# Shaping a minibinder against a DNA methyltransferase

The target, a DNA (cytosine-5-)-methyltransferase from Actinomycetes: MVDLFAGCGGLTLGVAEAAKANDFAVDVRLAVDFEAAAIRTFKANFPSAKTQVAAVETLFDGDLGSEFTAKELAVARSVGELDVLVGGPPCQGHSSLNNHTRREDPKNRFYLRMARAAEVLRPRVILIENVPAVVHDSEGVVGPATQALAAAGYTVADSTVELVRLGVPQKRRRHVLLGVRAELARDDVDVVAVLEAGTEMRRNLRWAIGDLETKASTAWVDTPSRPSATNAARMQWLIDNDAYDLPNHLRPVCHQGEHSYVSMYGRLNWKEPAQTITSGYGSMGQGRFVHPSLPRTLTPHEAARIQGFPDFFRFDSAVTRTELSVIIGNAVPPALTSTLMARLIAAGVWAELEHAPS

The starting binder, 90 residues long: MELKLYRLLAKGKDENEVMEIEGEIQSRIIIEMYGKNFNYSKQLQEFLDSGNEVRAEPDGDDFIIYVLMDEDYEDLLKKIAEEYGLEILD

Modelled complex:
């Protein structure tokens, strides 16, 4: 498989879990991210993977539908025959170290680099993940990517997936574009049905992090952020009063008002999934991130659990707490690809390979 | 989606100060976008689902705060940057 805009490897972990459950091996032929910290985390968890710190658009530098460049052909030779291409491109600009000069280049429409990579690498399956709003741009990226993939012989569908329905204990939604190379798929593979299958599994915060409430650990991943004195007092008030939301006079002035509700500066509920985890999970100002029972925000370990990462997944390659928060917050829950890949396997996309090594 | 990326240099601030500034930036922008005429329980989810983002990354001994949002809110961001002594990089 190949993972572009790989981050920590959440999409790759989900593919690996689905493959293991179905007696397939996974060979990570290439993982690329612009962020060195993300690639360190990826490599720590997938030590046999070939990894590269690069801008994806420098490896796939040709226009959609054009002749392949020398760089693109070199990448194709290095990768060889490919089953799975996944990626979560930034929707606009680079989300971590944006270079404004890259915004003006048509190749800097990073979403379209995934479609170009599929033209070059010819995966059996391509999956592109993004924010739900990616569909609302009539001349944006989803239409051109779909057209390029269809012209390259892919059956393509897209949908918005609610991760909470997949057993991820957070209210996270993602747009998914899924392409299956039609000449290699069975005739009865229904890509729309794979995306829209009605599987319902729901989990709450008690299930996700309840055992971590009183964990005696000095590990960096088990250490919460240090709040300001003002925010520490707000958190203490929420706990002391068994409240989920601040009273108006304790809110920041910009949040004060009649009939207004905000998700920020709130306490999480044990009986509910979390709000969307972001790189801000350590700050009550960036969301509903106060622990259900303790006057603190979520720890990195708690945030990773809520994202659906198993405890064996290593995040300790991060150098700063800020890097750690970005890696966890930008991660794609593994359940997305573990569910969709399991459905594709069950639909017979690899029927001729089902009992063979990948 | 027509979002613009802003970069704010946070010189001489520690990680905890930067985390609190990220919260102030995000919360003030969200209230400007959604809070005036709406009774939302999901303002943050709509902000995130639209592709908006506020996060910081280390830059040597300093930090860069990245703000990805609609440029209609640029004047508010400039005001916040001045209040916290942040330099807008362009």
């Amino acid at each position: 498989m190949v993972d572009l805009f790989a981050g920590c490897g959440g999409l790759t972990l989900g593919v690996a879990e689905a493959a293991k459950a179905n007696d397939f091996a996974v060979d990570v032929r290439l993982a690329v991210d612009f962020e060195a910290a993300a690639i360190r985390t990826f490599k720590a968890n997938f030590p046999s993977a070939k990894t590269q710190v690069a801008a994806v658009e420098t490896l796939f530098d040709g226009d959609l539908g054009s002749e392949f460049t020398a760089k693109e052909l070199a990448v194709a030779r290095s990768v060889g025959e490919l089953d799975v291409l996944v990626g979560g491109p930034p929707c606009q600009g680079h989300s971590s170290l944006n270079n404004h000069t890259r915004r003006e280049d048509p190749k800097n429409r990073f979403y379209l680099r995934m479609a170009r990579a599929a033209e070059v690498l010819r995966p059996r399956v391509i999956l592109i993940e993004n924010v739900p709003a990616v569909v609302h741009d009539s001349e944006g990226v989803v239409g051109p990517a779909t057209q390029a993939l269809a012209a390259a012989g892919y059956t393509v569908a897209d949908s918005t997936v609610e991760l909470v329905r997949l057993g991820v204990p957070q209210k996270r939604r993602r747009h998914v574009l899924l392409g299956v190379r039609a000449e290699l798929a069975r005739d009865d593979v229904d890509v729309v049905a794979v995306l829209e299958a009605g599987t319902e599994m729901r989990r709450n915060l008690r299930w996700a992090i309840g055992d971590l409430e009183t964990k005696a650990s000095t590990a960096w991943v088990d250490t919460p952020s240090r709040p300001s004195a003002t925010n520490a007092a707000r958190m203490q008030w929420l706990i002391d009063n068994d409240a989920y939301d601040l009273p108006n006079h304790l809110r920041p002035v910009c949040h004060q008002g009649e009939h207004s509700y905000v998700s920020m500066y709130g306490r999480l509920n044990w009986k509910e999934p979390a709000q969307t985890i972001t790189s801000g999970y350590g700050s009550m100002g960036q969301g509903r991130f106060v622990h259900p029972s303790l006057p603190r925000t979520l720890t990195p370990h708690e945030a990773a659990r809520i994202q659906g990462f198993p405890d064996f997944f290593r995040f300790d390659s991060a150098v700063t707490r800020t890097e750690l928060s970005v890696i966890i917050g930008n991660a794609v829950p593994p359940a997305l690809t573990s569910t969709l890949m399991a459905r594709l396997i069950a639909a017979g996309v690899w029927a001729e390979l089902e009992h063979a090594p990948s | 989606m027509e979002l613009k990326l802003y970069r704010l240099l946070a010189k001489g601030k520690d990680e905890n100060e930067v985390m609190e500034i990220e919260g102030e930036i995000q919360s003030r922008i969200i209230i400007e976008m959604y809070g005036k005429n709406f009774n939302y329980s999901k303002q943050l989810q709509e902000f995130l689902d639209s592709g908006n983002e506020v996060r910081a990354e280390p830059d040597g001994d300093d930090f860069i705060i990245y703000v990805l949002m609609d440029e209609d809110y640029e004047d508010l961001l400039k005001k916040i940057a001045e209040e916290y002594g942040l330099e807008i990089l362009d």

Binder helix 1 meets target Arg226, His255, Gln286 and Thr322. Helix 2 reaches target Arg173, Ser263 and Thr276, while strand 2 lies near target Glu35 and Val326. Below, residues belong to the binder unless marked as the target's.

All structures and binding outcomes here are computed, and none is measured. Each step mutates the incumbent, the best design so far. Mutations come in groups, so explanations that single one out are inferences.

## Helix 2 and the strands

Problem 1. Should I expect L48Y+R55K+A56K to boost binding?

Solution. No, expect a decline, so the starting design stays. Tyr48 keeps leucine's contacts with target Thr276 and Thr278, and Lys56 settles against target Thr322. Lys55, however, loses arginine's packing on target Val326, which may outweigh that gain.

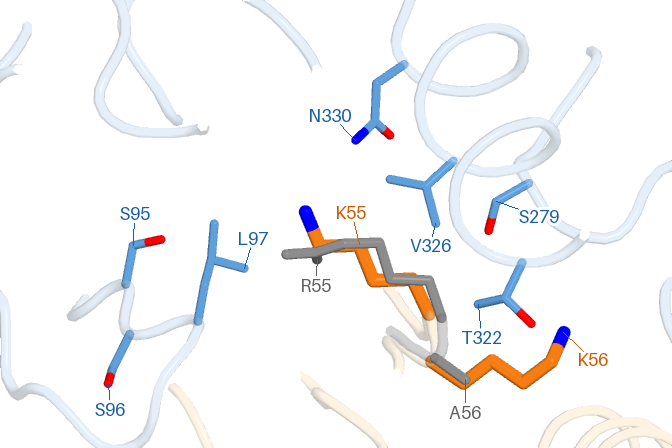
R55K+A56K near target Thr322 and Val326, with old side chains gray, new ones orange and target residues blue. Dashes in these pictures mark polar contacts in a single prediction; the text counts only contacts that most of the models share.

Problem 2. Evaluate N16D+L48V+L68I: better binder, worse binder, or equivalent?

Solution. A better binder is predicted, and it becomes the incumbent. Leu68 only grazes the target, whereas the differently branched Ile68 rests on target His94, a plausible benefit. Asp16 stays against target Arg226, and the smaller Val48 retains target Thr276 but releases Thr278.

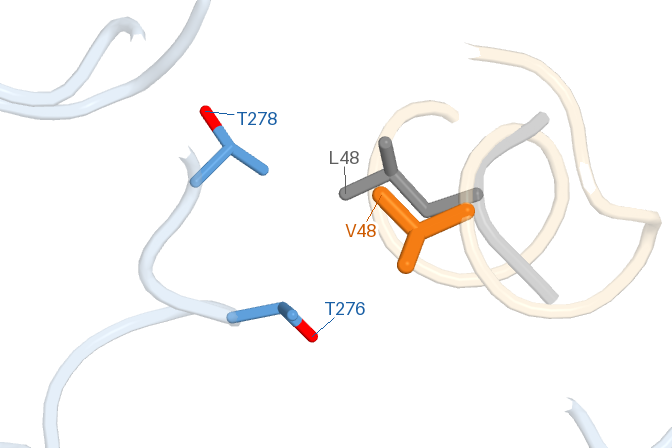
L48V beside target Thr276 and Thr278.

## Along helix 1

Problem 3. What is the impact of E22S+I31V+D90N on binding strength?

Solution. Predicted strength increases, and these mutations carry forward. Val31 adds target Cys254 to isoleucine's contact with target His255. Neutral Asn90 meets target Leu97 where aspartate has no stable partner, so extra packing may explain the gain. Position 22 still only brushes target Gln286.

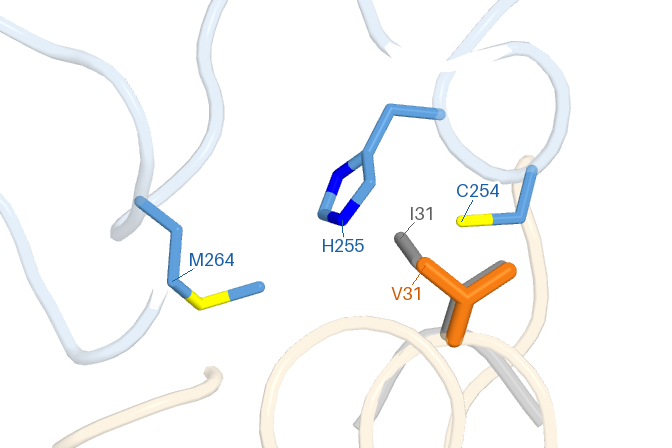
I31V beside target Cys254 and His255.

Problem 4. Is E20L+Q26Y+Y40I likely to boost binding?

Solution. No, expect a steep decline. The variant cannot be placed reliably, so its contacts are unknown. In the incumbent, Glu20 hydrogen-bonds to target Ser228 and Asn231, Gln26 bonds to target Gln286, and Tyr40 leans on target His259. Leucine cannot supply glutamate's bonds, and tyrosine may fit poorly at position 26.

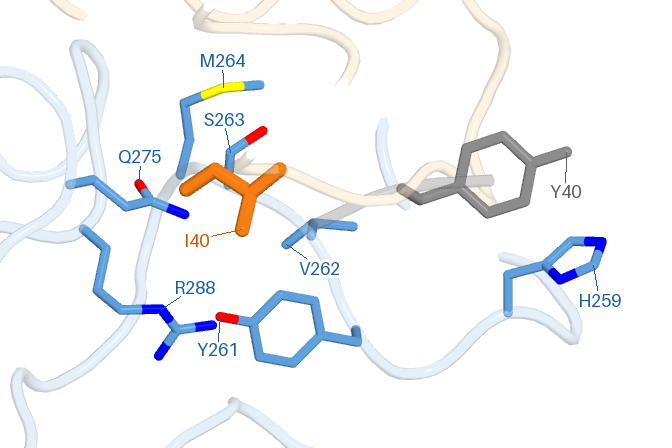
Y40I laid onto the incumbent's pose, near target His259, Tyr261 and Val262.

Problem 5. Does D16A+M19I+E57Y make a better, worse or equivalent binder?

Solution. A better one, by prediction, and it takes over as incumbent. Tyr57 replaces a negative charge near target Glu35 with a hydrogen bond to it, probably relieving repulsion, and packs against target Glu323 and Val326. Ile19 keeps target Arg321 while trading target Ser225 and Gly282 for Ser283 and Thr322. Ala16 still touches target Arg226, without aspartate's hydrogen bond, and Glu15 gains bonds to target Thr320 and Thr322.

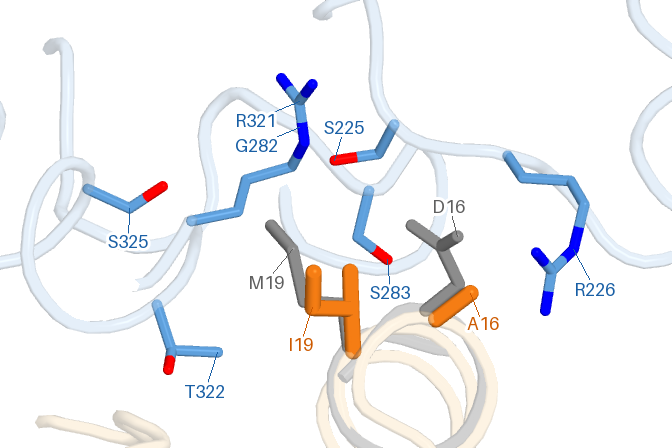
D16A+M19I near target Arg226, Ser283, Arg321 and Thr322.

## Strand 2 and the helices

Problem 6. How does L3I+E53R+A56G affect binding strength?

Solution. Predicted strength decreases sharply. The charge-reversed Arg53 loses glutamate's hydrogen bonds to target His94 and Asn330, and Gly56 lacks the methyl group that meets target Thr322. Both losses may contribute to the binder's shifted pose. Position 3 remains marginal.

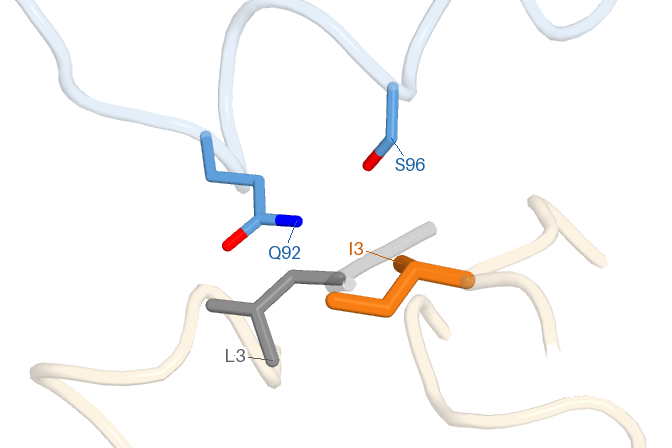
L3I near target Gln92 and Ser96.

Problem 7. Should I expect a boost from E24K+K36L+Y57F?

Solution. No, expect a large decline. Phe57 keeps target Glu323 and Val326 but has no hydroxyl for target Glu35. Leu36 exchanges a backbone bond to target His259 for packing on target Tyr261, and position 24 stays peripheral. The binder also moves, and Asp14 loses its salt bridge to target Arg226, so the hydroxyl may be only part of the cost.

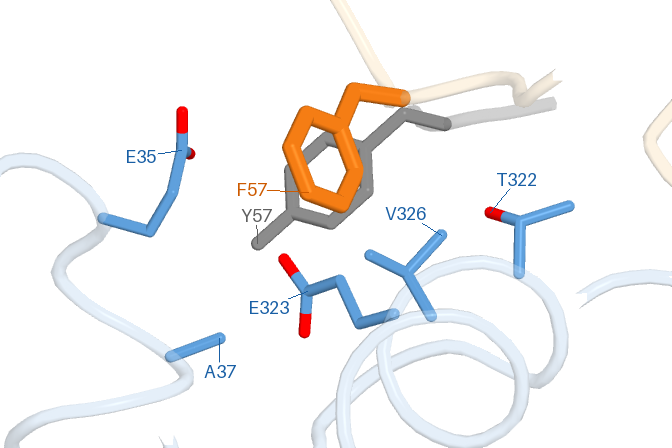
Y57F near target Glu35, Glu323 and Val326.

Problem 8. Evaluate E15W+A16E+L44S: better, worse, or equivalent?

Solution. A much worse binder is predicted. Glu15 hydrogen-bonds across target Thr320, Arg321 and Thr322, whereas bulky Trp15 merely rests on the last, probably a costly exchange. Glu16 has less contact with target Arg226 than alanine does, and the pose shifts. Position 44 still bonds to target Ser263.

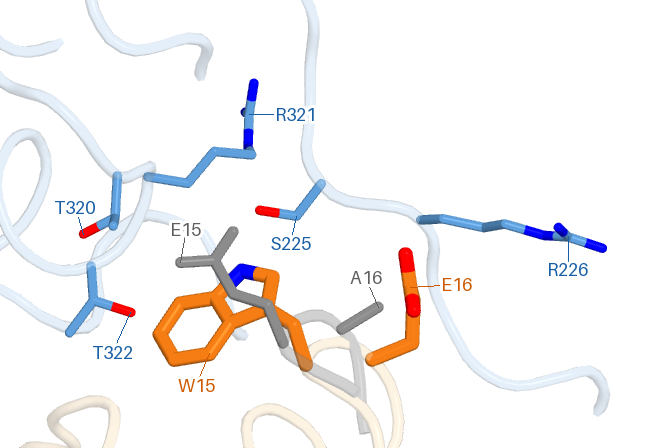
E15W+A16E near target Arg226, Thr320, Arg321 and Thr322.

Problem 9. What does I19T+S22A+Y57R do to binding strength?

Solution. Modelled strength decreases. Arg57 forms a salt bridge with target Glu35 but gives up the ring's packing, and the smaller Thr19 releases target Arg321 and Thr322. Charge pairing apparently cannot repay these losses. Position 22 remains at the fringe.

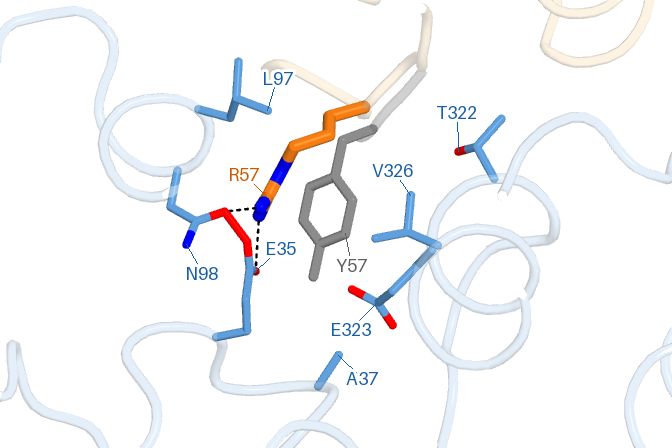
Y57R near target Glu35, Glu323 and Val326.

Problem 10. Is S22D+D49N+E53D likely to strengthen binding?

Solution. No, expect a severe decline, with no dependable pose to inspect. Neutral Asn49 cannot reproduce Asp49's salt bridge to target Arg173, and Asp53 may be too short to reach target His94 and Asn330. Asp22 adds charge where serine hardly contacts the target.

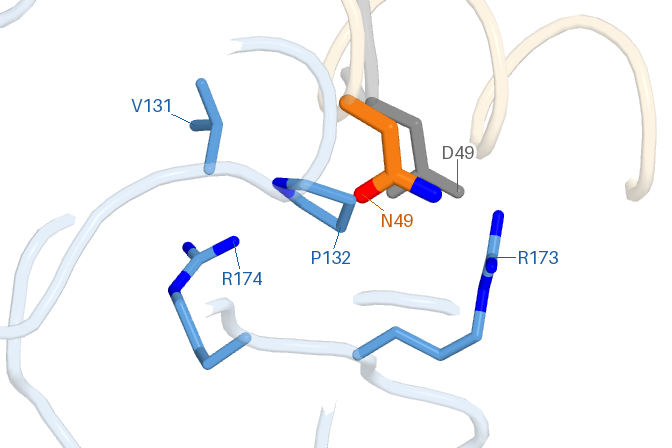
D49N near target Pro132 and Arg173.

## Helix 1 and the strands

Problem 11. Is the binder better, worse or equivalent with I19A+P58S+I68T?

Solution. It is predicted to be worse. Ala19 replaces isoleucine's packing with a backbone bond to target Ser283. Thr68 only skims target Gln92, whereas Ile68 covers target Gln92 through His94. Ser58 gains hydrogen bonds to target Thr322, but the lost hydrophobic bulk seems to matter more.

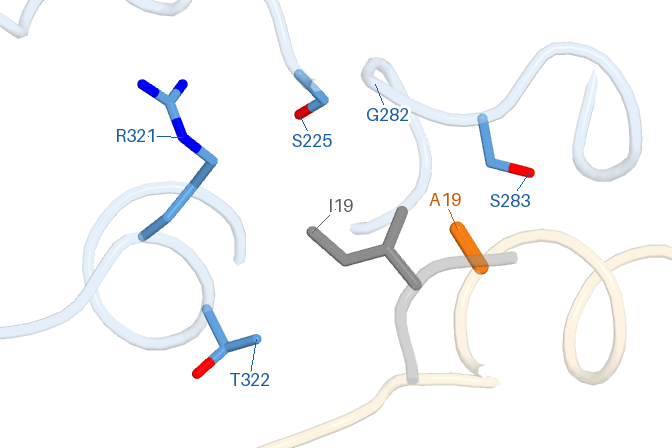
I19A near target Ser283, Arg321 and Thr322.

Problem 12. What is the impact of L3S+A16V+K36A on binding strength?

Solution. Computed strength decreases. Ser3 remains marginal and Val16 still meets target Arg226. Ala36 loses the backbone bond to target His259, and Asp14's salt bridge to target Arg226 disappears, suggesting an indirect cost.

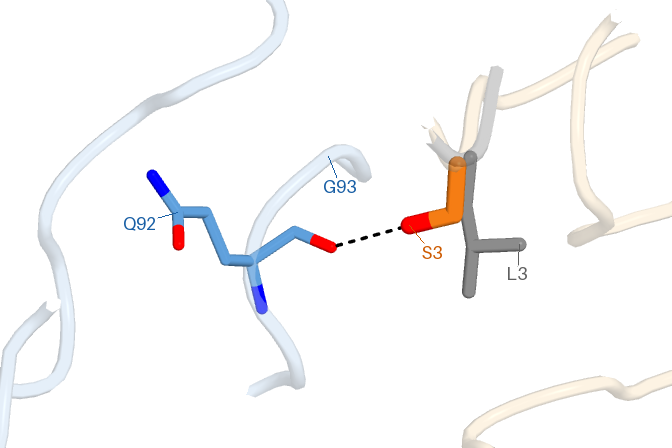
L3S near target Gln92 and Gly93.

Problem 13. Should I expect R7F+S27Y+Y57R to boost binding?

Solution. No, expect a steep decline. Tyr27 packs more widely than serine but loses the hydrogen bonds to target His255 and Tyr265. Arg57 again trades ring packing for a salt bridge, and position 7 stays peripheral. Either exchange could be responsible.

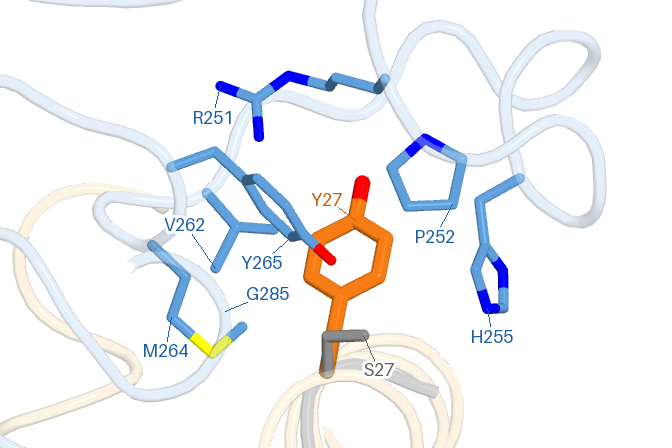
S27Y near target Pro252, His255, Met264 and Tyr265.

Problem 14. Evaluate R7Y+Q26N+E53L: better, worse, or equivalent?

Solution. A worse binder is predicted. Nonpolar Leu53 loses the bonds to target His94 and Asn330, a likely cost, and the pose shifts. The shorter Asn26 still bonds to target Gln286, but its backbone partner becomes target Gly285. Tyr7, like arginine, scarcely reaches the target.

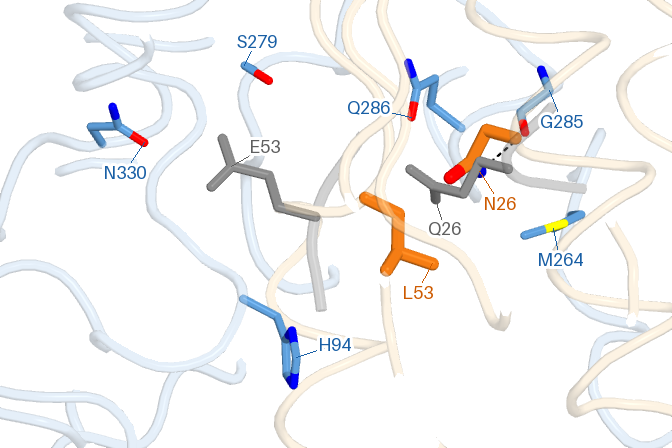
Q26N+E53L near target His94, Gly285, Gln286 and Asn330.

## The whole interface

The best design comes from step 5 and is predicted to bind far better than the start, with a confidently modelled interface. It combines steps 2, 3 and 5, for a net change of N16A+M19I+E22S+I31V+L48V+E57Y+L68I+D90N.

Its sequence: MELKLYRLLAKGKDEAEVIEISGEIQSRIIVEMYGKNFNYSKQLQEFVDSGNEVRAYPDGDDFIIYVIMDEDYEDLLKKIAEEYGLEILN

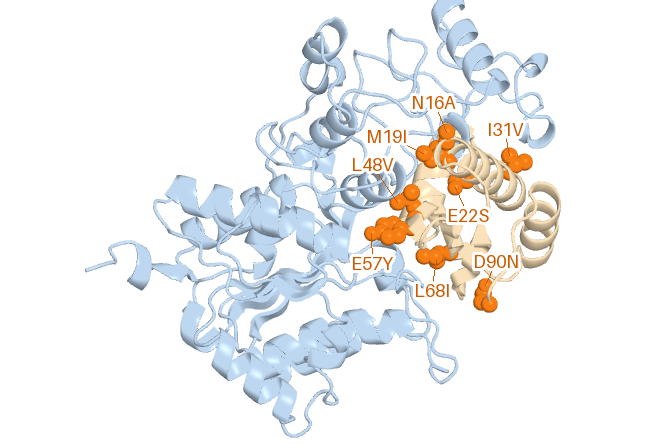
The final complex, with the target pale blue, the binder pale orange and side chains that differ from the start as orange spheres.

The predictions favor well-matched polar anchors: Glu15 at target Thr320 through Thr322, Glu20 at target Ser228 and Asn231, Gln26 at target Gln286, Ser27 at target Tyr265, Asp49 at target Arg173, and Glu53 at target His94 and Asn330. At position 57 they favor tyrosine, which offers both a ring for packing and a hydroxyl for target Glu35. Around these anchors they prefer branched hydrophobic residues, isoleucine at 19 and 68 and valine at 31 and 48, with a small alanine at 16.

They disfavor replacing or shortening the anchors, shrinking positions 19 or 68, and putting large rings at 15, 26, 27 or 48, though every such preference rests on grouped mutations.